Mutating an antibody Fv against ClpS

The target is the bacterial ATP-dependent Clp protease adapter protein ClpS.

Target sequence: MQTKKSSQTKIKIKDFKPNLFKVLLLNDDVTTMDFVVMILINVFNKNQDEAINLMLKIHELGSAVCGIYTKDIAQTKQMEVINLAKKFGFPLKCILKEE

Starting Fv, numbered sequentially along each chain: VH: EVQLVESGGGLVQPGGSLRLSCAASGFLFFIYRMNWVRQAPGKGLEWVGEIRAKHRGSTTHYAESVKGRFTISRDDSKNSLYLQMNSLKTEDTAVYYCARESEYSHTIRNRGNEEFPWGQGTTVTVSS VL: DIVMTQTPLSLSVTPGQPASISCKSSQSLLNSKGRTLLNWVLQKPGQSPQRLIYEVSNRDSGVPDRFSGSGSGTDFTLKISRVEAEDVGVYYCMQTYGPLTFGQGTKLEIK

Structure prediction before any mutation:
Amino acid sequence: MQTKKSSQTKIKIKDFKPNLFKVLLLNDDVTTMDFVVMILINVFNKNQDEAINLMLKIHELGSAVCGIYTKDIAQTKQMEVINLAKKFGFPLKCILKEE
Amino acid sequence: EVQLVESGGGLVQPGGSLRLSCAASGFLFFIYRMNWVRQAPGKGLEWVGEIRAKHRGSTTHYAESVKGRFTISRDDSKNSLYLQMNSLKTEDTAVYYCARESEYSHTIRNRGNEEFPWGQGTTVTVSS
Amino acid sequence: DIVMTQTPLSLSVTPGQPASISCKSSQSLLNSKGRTLLNWVLQKPGQSPQRLIYEVSNRDSGVPDRFSGSGSGTDFTLKISRVEAEDVGVYYCMQTYGPLTFGQGTKLEIK
């Protein structure tokens, strides 16, 4: 068992990653297109083309994954979105889903 | 607050050239289509041309009356729209406005509520 | 180009009375997503144009509810239920289906 576990332990260490969380933005009827793009650039570090493509995906599909992070980072991103949306008066929703 | 401010108008002789600018602030300029619209003294609004957003290739389209003489360009790093006017004619005398248009105003749901702001205009007079 | 035809070109109205402006397009303004891309623009004396109504009947923010738009396909109407002194100016229909085009304008004056 120890000798097998030595080889299996290497595989298990490789297989045990921290659970990652998807951060999603949800579409709504009030939040403007350019606010969503600003969030994607400034909070999720997207370039202009990536941000536009994600904004269009949110609009067309109702939501999109904007990033995948460890739990603490995902929660920080979520809070940044919530705070900016409140500051600018938008009902933009941001949710986390375990991957 | 969204602002569009045109500049560069003035008096110019027929056959001359003039470059108009439109400075944008308060919004993400690079995602919008921009239009030039003019109004001759005592006349209605006349579309001059458009330039599409960067992600739509910044392609341009012109009214027939200005094609080959006018060139629209944009500098997204300076949030600026330009109209280069060459071979000016007296019938080009007008107030020139820039106007912001959403590339997606025709999409589903209530996304058509994007604003359509206009600048204050700049006056071009083509006269001997 | 999509030709926009407005009638009347001039309108003189007693304060408190209704006004109606017609606009006809040379082709349907209904897009593949079911939206009709007809707008109304007002230019008050000495001012820049400003949009009043988008997608036929939706008022922009701050536009009084005495302004209403209607129509479909190629035929559109702007109505002002009770004209006030501040409503004077030139009204244009404007389509955003293709490259922008405008009606000739309707000058609204107070008697």

Every structure and binding verdict here comes from computation, not from experiment.

Trial 1. Does heavy-chain G112R give tighter, looser or the same binding? Prediction: about the same. Glycine has no steady contact, whereas arginine hydrogen-bonds to target N27, H59 and the backbone of D28 and T31, and rests against M33. Elsewhere, heavy-chain F30 loses target I52. New contacts need not add up to a predicted gain, and the starting design stays.

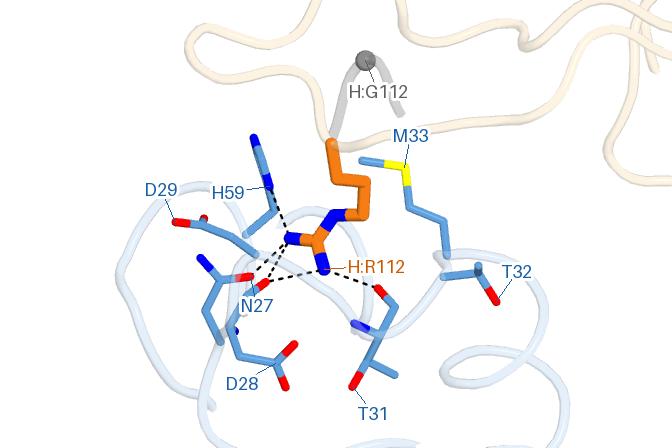
Heavy-chain G112R near target N27, M33 and H59, with the old binder laid onto the new pose (old side chain gray, new orange, target residues blue). Each close-up shows one of several predicted models, with close polar atoms joined by dashes; only those that persist from model to model count as bonds in the text.

Trial 2. Would heavy-chain S102T/H106Y count as affinity maturation? Prediction: no, it erodes affinity. Position 102 loses a faint touch on target M33, and position 106 has no steady contact before or after. These contacts do little to explain the decline. The pair is dropped.

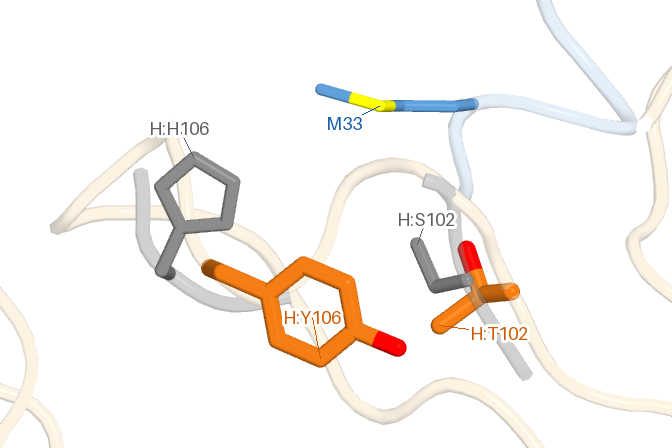
Heavy-chain S102T/H106Y with target M33.

Trial 3. Does heavy-chain R56A/T107I outperform the best design so far at binding? Prediction: yes, it outperforms. Neither new residue holds a steady contact, and position 107 stops grazing target H59. However, heavy-chain L28 gains a backbone hydrogen bond to target D34, while heavy-chain F30 and Y32 settle against target V37 and D34, respectively. The benefit may therefore be indirect, and neither mutation can be singled out. Both carry forward.

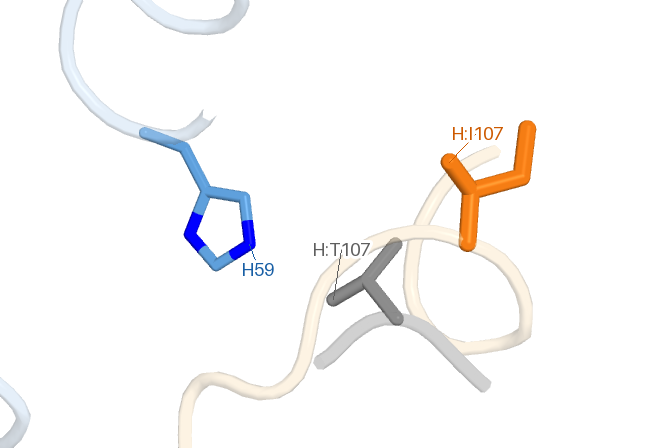
Heavy-chain T107I with target H59.

Trial 4. With heavy-chain N113D, is binding tightened or loosened? Prediction: tightened, by the look of it. Both residues lie against target T32 and M33 and hydrogen-bond to the M33 backbone. Aspartate keeps asparagine's shape but puts a negative charge near target D34, normally a drawback, so the contacts leave the gain unexplained. N113D is kept.

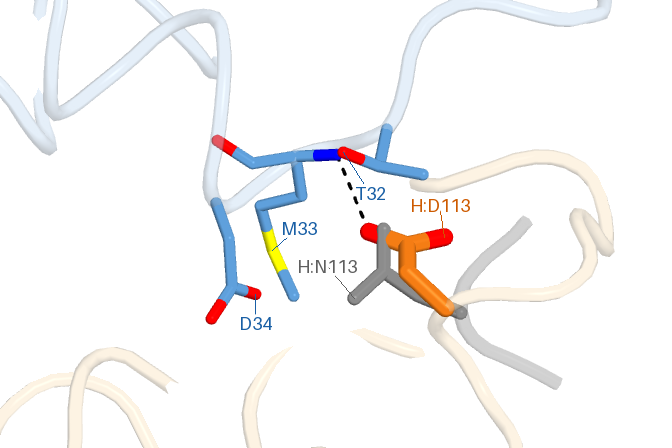
Heavy-chain N113D with target T32, M33 and D34.

Trial 5. What is the verdict on heavy-chain H55Q/I107K/D113L: tighter, looser or the same? Prediction: much looser. Q55 keeps target I52 but gives up histidine's contact with D49 and hydrogen bond to N53. Heavy-chain I107, which by now lies against target L56 and E60, becomes a lysine with no steady partner. L113 retains only target T32, plausibly because its side chain cannot hydrogen-bond to the M33 backbone. Any of these losses could matter, and the set is discarded.

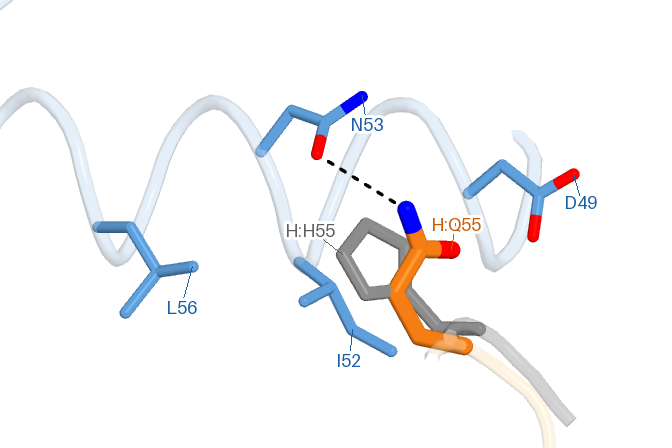
Heavy-chain H55Q with target D49, I52, N53 and L56.

Trial 6. Is heavy-chain I108H/R111Y/D113H an affinity-maturing change? Prediction: no, affinity erodes sharply. Position 108 keeps target H59 but lets go of M33 and M55, while the new tyrosine covers all three. H113 loses the hold on target T32 and M33, and heavy-chain H55 loses its bond to target N53. The added aromatic packing apparently cannot compensate, and nothing is kept.

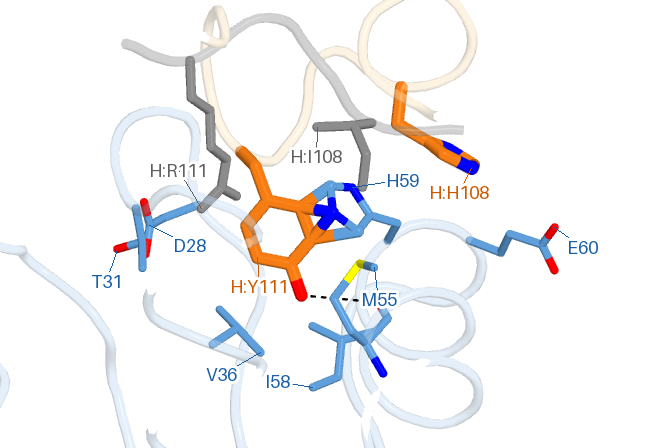
Heavy-chain I108H/R111Y near target M55 and H59, with the old binder laid onto the new pose.

Trial 7. Does heavy-chain L28N/D113I bind better than the best design so far? Prediction: no, it underperforms badly. The binder shifts, with position 28 leaving target D34 and V37 for F88, and I113 making no steady contact. Heavy-chain Y32 also loses its hydrogen bond to target D34. Two contact sites change at once, so the cause cannot be isolated. Both mutations are dropped.

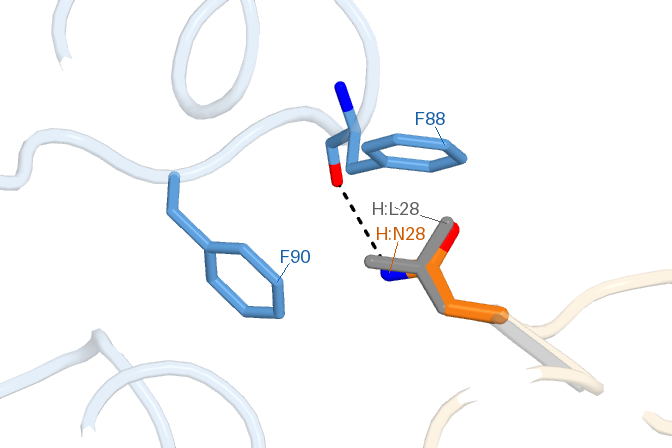
Heavy-chain L28N near target F88 and F90, with the old binder laid onto the new pose.

Trial 8. Does heavy-chain R111K tighten or loosen binding? Prediction: seemingly neither. Arginine only brushes target D29 and V30, and lysine only D29. Exchanging one positive side chain for another probably matters little at so peripheral a site. The best design so far stands.

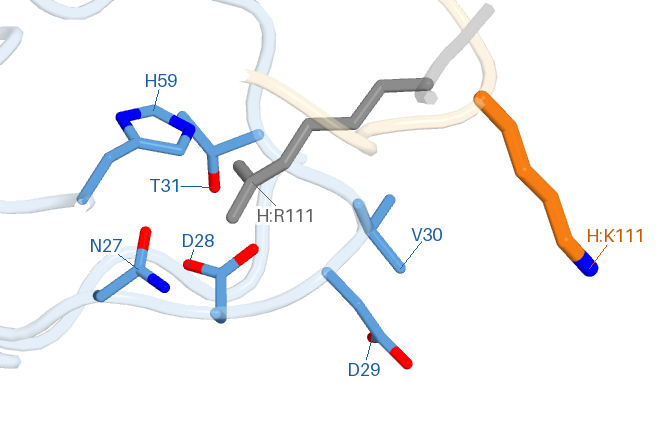
Heavy-chain R111K with the target loop around D29 and V30.

Trial 9. Is binding tighter, looser or the same with heavy-chain F27H/R109N? Prediction: far looser. Positions 27 and 109 still just graze target D34 and H59, respectively. The losses lie elsewhere: heavy-chain L28 gives up its backbone bond to target D34, and heavy-chain I31 and Y32 leave target M33. One or both original residues may support the binding loops, and both stay.

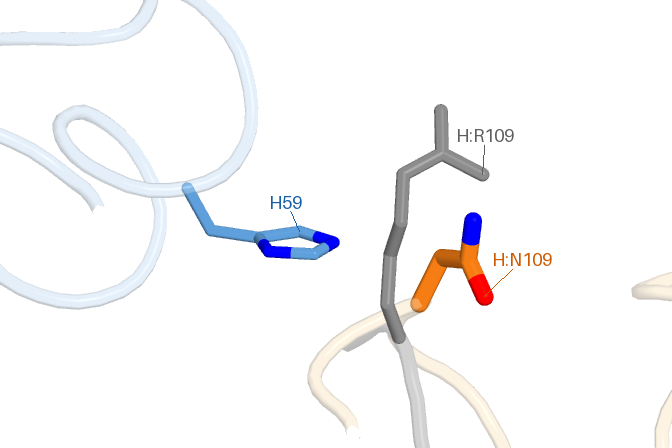
Heavy-chain R109N with target H59.

Trial 10. Would heavy-chain R109L/R111Y mature affinity? Prediction: no, it erodes affinity severely. L109 loses a faint contact with target H59, and Y111 only skims the target loop, much as arginine does. Heavy-chain F30 loses target V37, and heavy-chain H55 loses target D49 and N53. Removing two positive charges near an acidic surface may contribute. The pair is rejected.

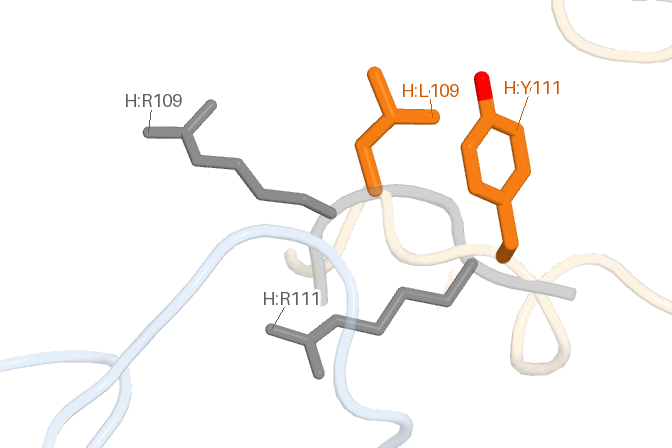
Heavy-chain R109L/R111Y, with the old binder laid onto the new pose and no target residue near enough to draw.

Trial 11. Does heavy-chain R111K/G112R/E114L outperform the best design so far? Prediction: yes, it binds better. R112 rests against target T32, where glycine offered nothing, and heavy-chain N110 gains a hydrogen bond to the target D29 backbone. Positions 111 and 114 lose their marginal contacts. A more positive loop may suit the nearby target aspartates. R111K and G112R each made little difference alone, the latter in the starting design, but E114L is untested alone, so credit goes to the combination. All three carry forward.

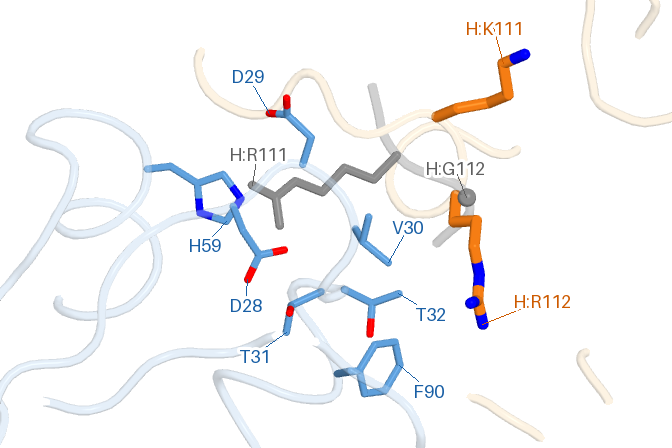
Heavy-chain R111K/G112R with target D29, V30 and T32.

Trial 12. With heavy-chain F27Y/H55I, is binding tightened or loosened? Prediction: greatly loosened, it appears. Position 27 still only brushes target D34. I55 keeps target I52 but loses D49 and the hydrogen bond to N53, just as glutamine does. This suggests histidine suits the partly polar site, though neither replacement is tested alone. The pair is dropped.

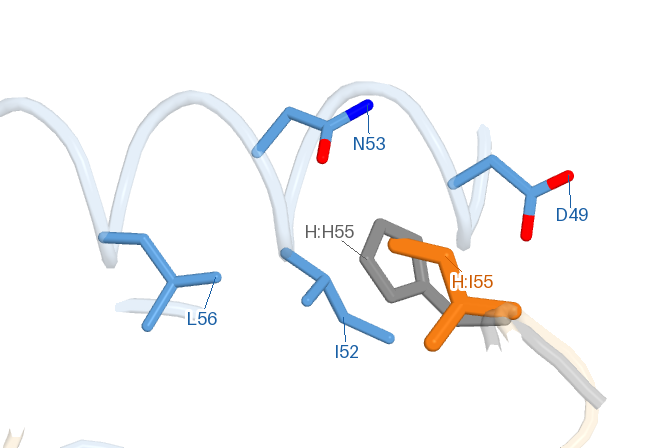
Heavy-chain H55I with target D49, I52, N53 and L56.

Trial 13. What is the verdict on binding for heavy-chain L28N/Y32F? Prediction: much looser. N28 adds hydrogen bonds to target D34 but gives up leucine's contact with V37. F32 stays on target M33 but, lacking tyrosine's hydroxyl, loses its bond to D34, along with the packing there. The new polar contacts seem a poor exchange, and neither mutation is kept.

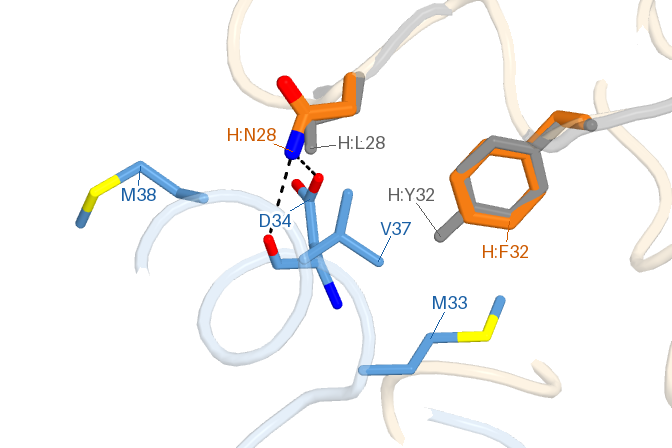
Heavy-chain L28N/Y32F with target M33, D34, V37 and M38.

Trial 14. Does heavy-chain L28D/I31L qualify as affinity maturation? Prediction: no, affinity falls steeply. Beforehand, L28 touches target D34 and V37, and heavy-chain I31 touches target M33, D34 and I52. The variant cannot be placed reliably, so its contacts are unknown. Repulsion between the new aspartate and target D34 is one possible cause. The pair is discarded.

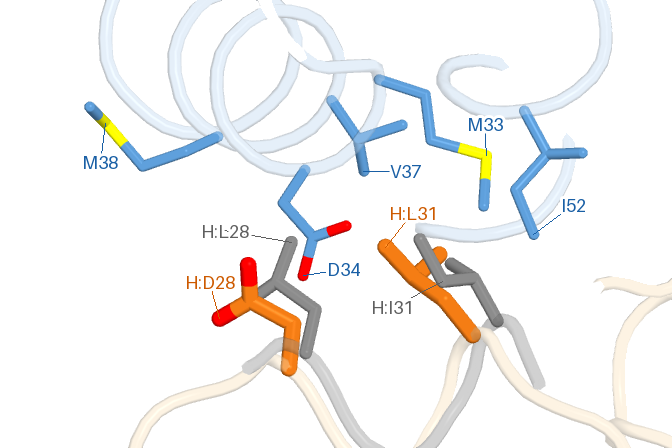
Heavy-chain L28D/I31L near target D34, V37 and I52, with the variant laid onto the earlier design's pose.

Trial 15. Does heavy-chain F30L/N110Y beat the best design so far at binding? Prediction: no, it falls far short. F30 spans target V37, I41, Q48 and I52, whereas the smaller leucine merely grazes M38. Y110 trades hydrogen bonds to the backbone of target D29 and V30 for bonds to N27 and the D28 backbone, and the binder shifts. Losing the broad aromatic contact may outweigh what tyrosine adds. Neither mutation stays.

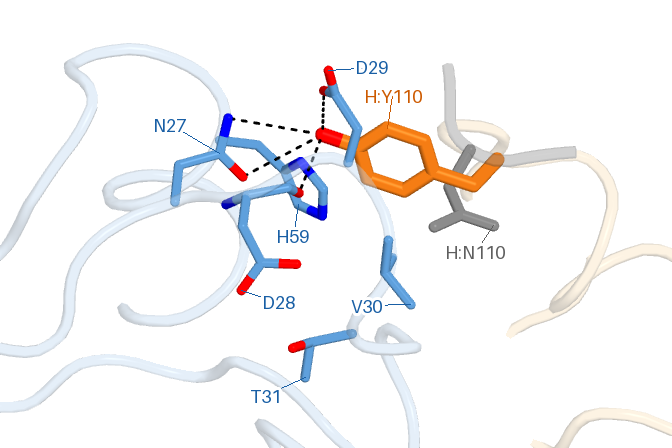
Heavy-chain N110Y with target N27, D28, D29, V30 and H59.

Trial 16. Is binding tightened or loosened by heavy-chain I31V/R112I/D113E? Prediction: strongly loosened, by the look of it. The shorter V31 keeps target D34 but loses M33 and I52, and heavy-chain I112 loses target T32. Heavy-chain E113 preserves aspartate's contacts and adds a bond to the target D34 backbone, yet the binder moves. Lost packing may outweigh that extra bond, and the set is dropped.

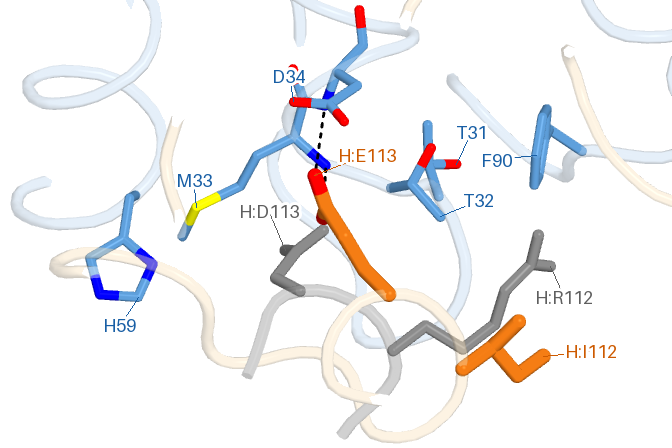
Heavy-chain R112I/D113E with target T32, M33 and D34.

The best design overall comes from trial 11 and carries heavy-chain R56A/T107I/R111K/G112R/N113D/E114L. It is predicted to bind far better than the start, with a confidently modelled interface.

Final sequence: VH: EVQLVESGGGLVQPGGSLRLSCAASGFLFFIYRMNWVRQAPGKGLEWVGEIRAKHAGSTTHYAESVKGRFTISRDDSKNSLYLQMNSLKTEDTAVYYCARESEYSHIIRNKRDLEFPWGQGTTVTVSS VL: DIVMTQTPLSLSVTPGQPASISCKSSQSLLNSKGRTLLNWVLQKPGQSPQRLIYEVSNRDSGVPDRFSGSGSGTDFTLKISRVEAEDVGVYYCMQTYGPLTFGQGTKLEIK

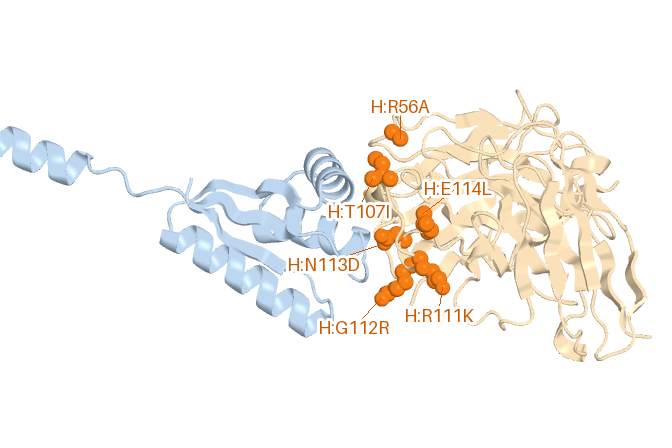
The final complex, with ClpS pale blue, the Fv pale orange and side chains that differ from the start as orange spheres.

The predictions favor a heavy-chain interface that combines hydrophobic packing on the ClpS helices with a few hydrogen bonds. In CDR-H1, that means aliphatic L28 against target V37, aromatic F30 across target V37, I41 and I52, branched I31 against target M33 and I52, and the Y32 hydroxyl bonded to target D34. In CDR-H2, they favor H55, which both touches target I52 and bonds to N53.

In CDR-H3, the bulky Y104, I107 and I108 cover the target helix from I52 to E60. Polar heavy-chain N110 and D113 bond to the target backbone at D29, V30 and M33, while heavy-chain R112 rests on target T32.

The predictions argue against making heavy-chain L28 polar, shrinking F30 or I31, replacing H55, or putting a larger residue at 113. They also suggest care with heavy-chain F27 and R109, despite their faint contacts. Each of these cautions rests on combined mutations, so none establishes the effect of a single change.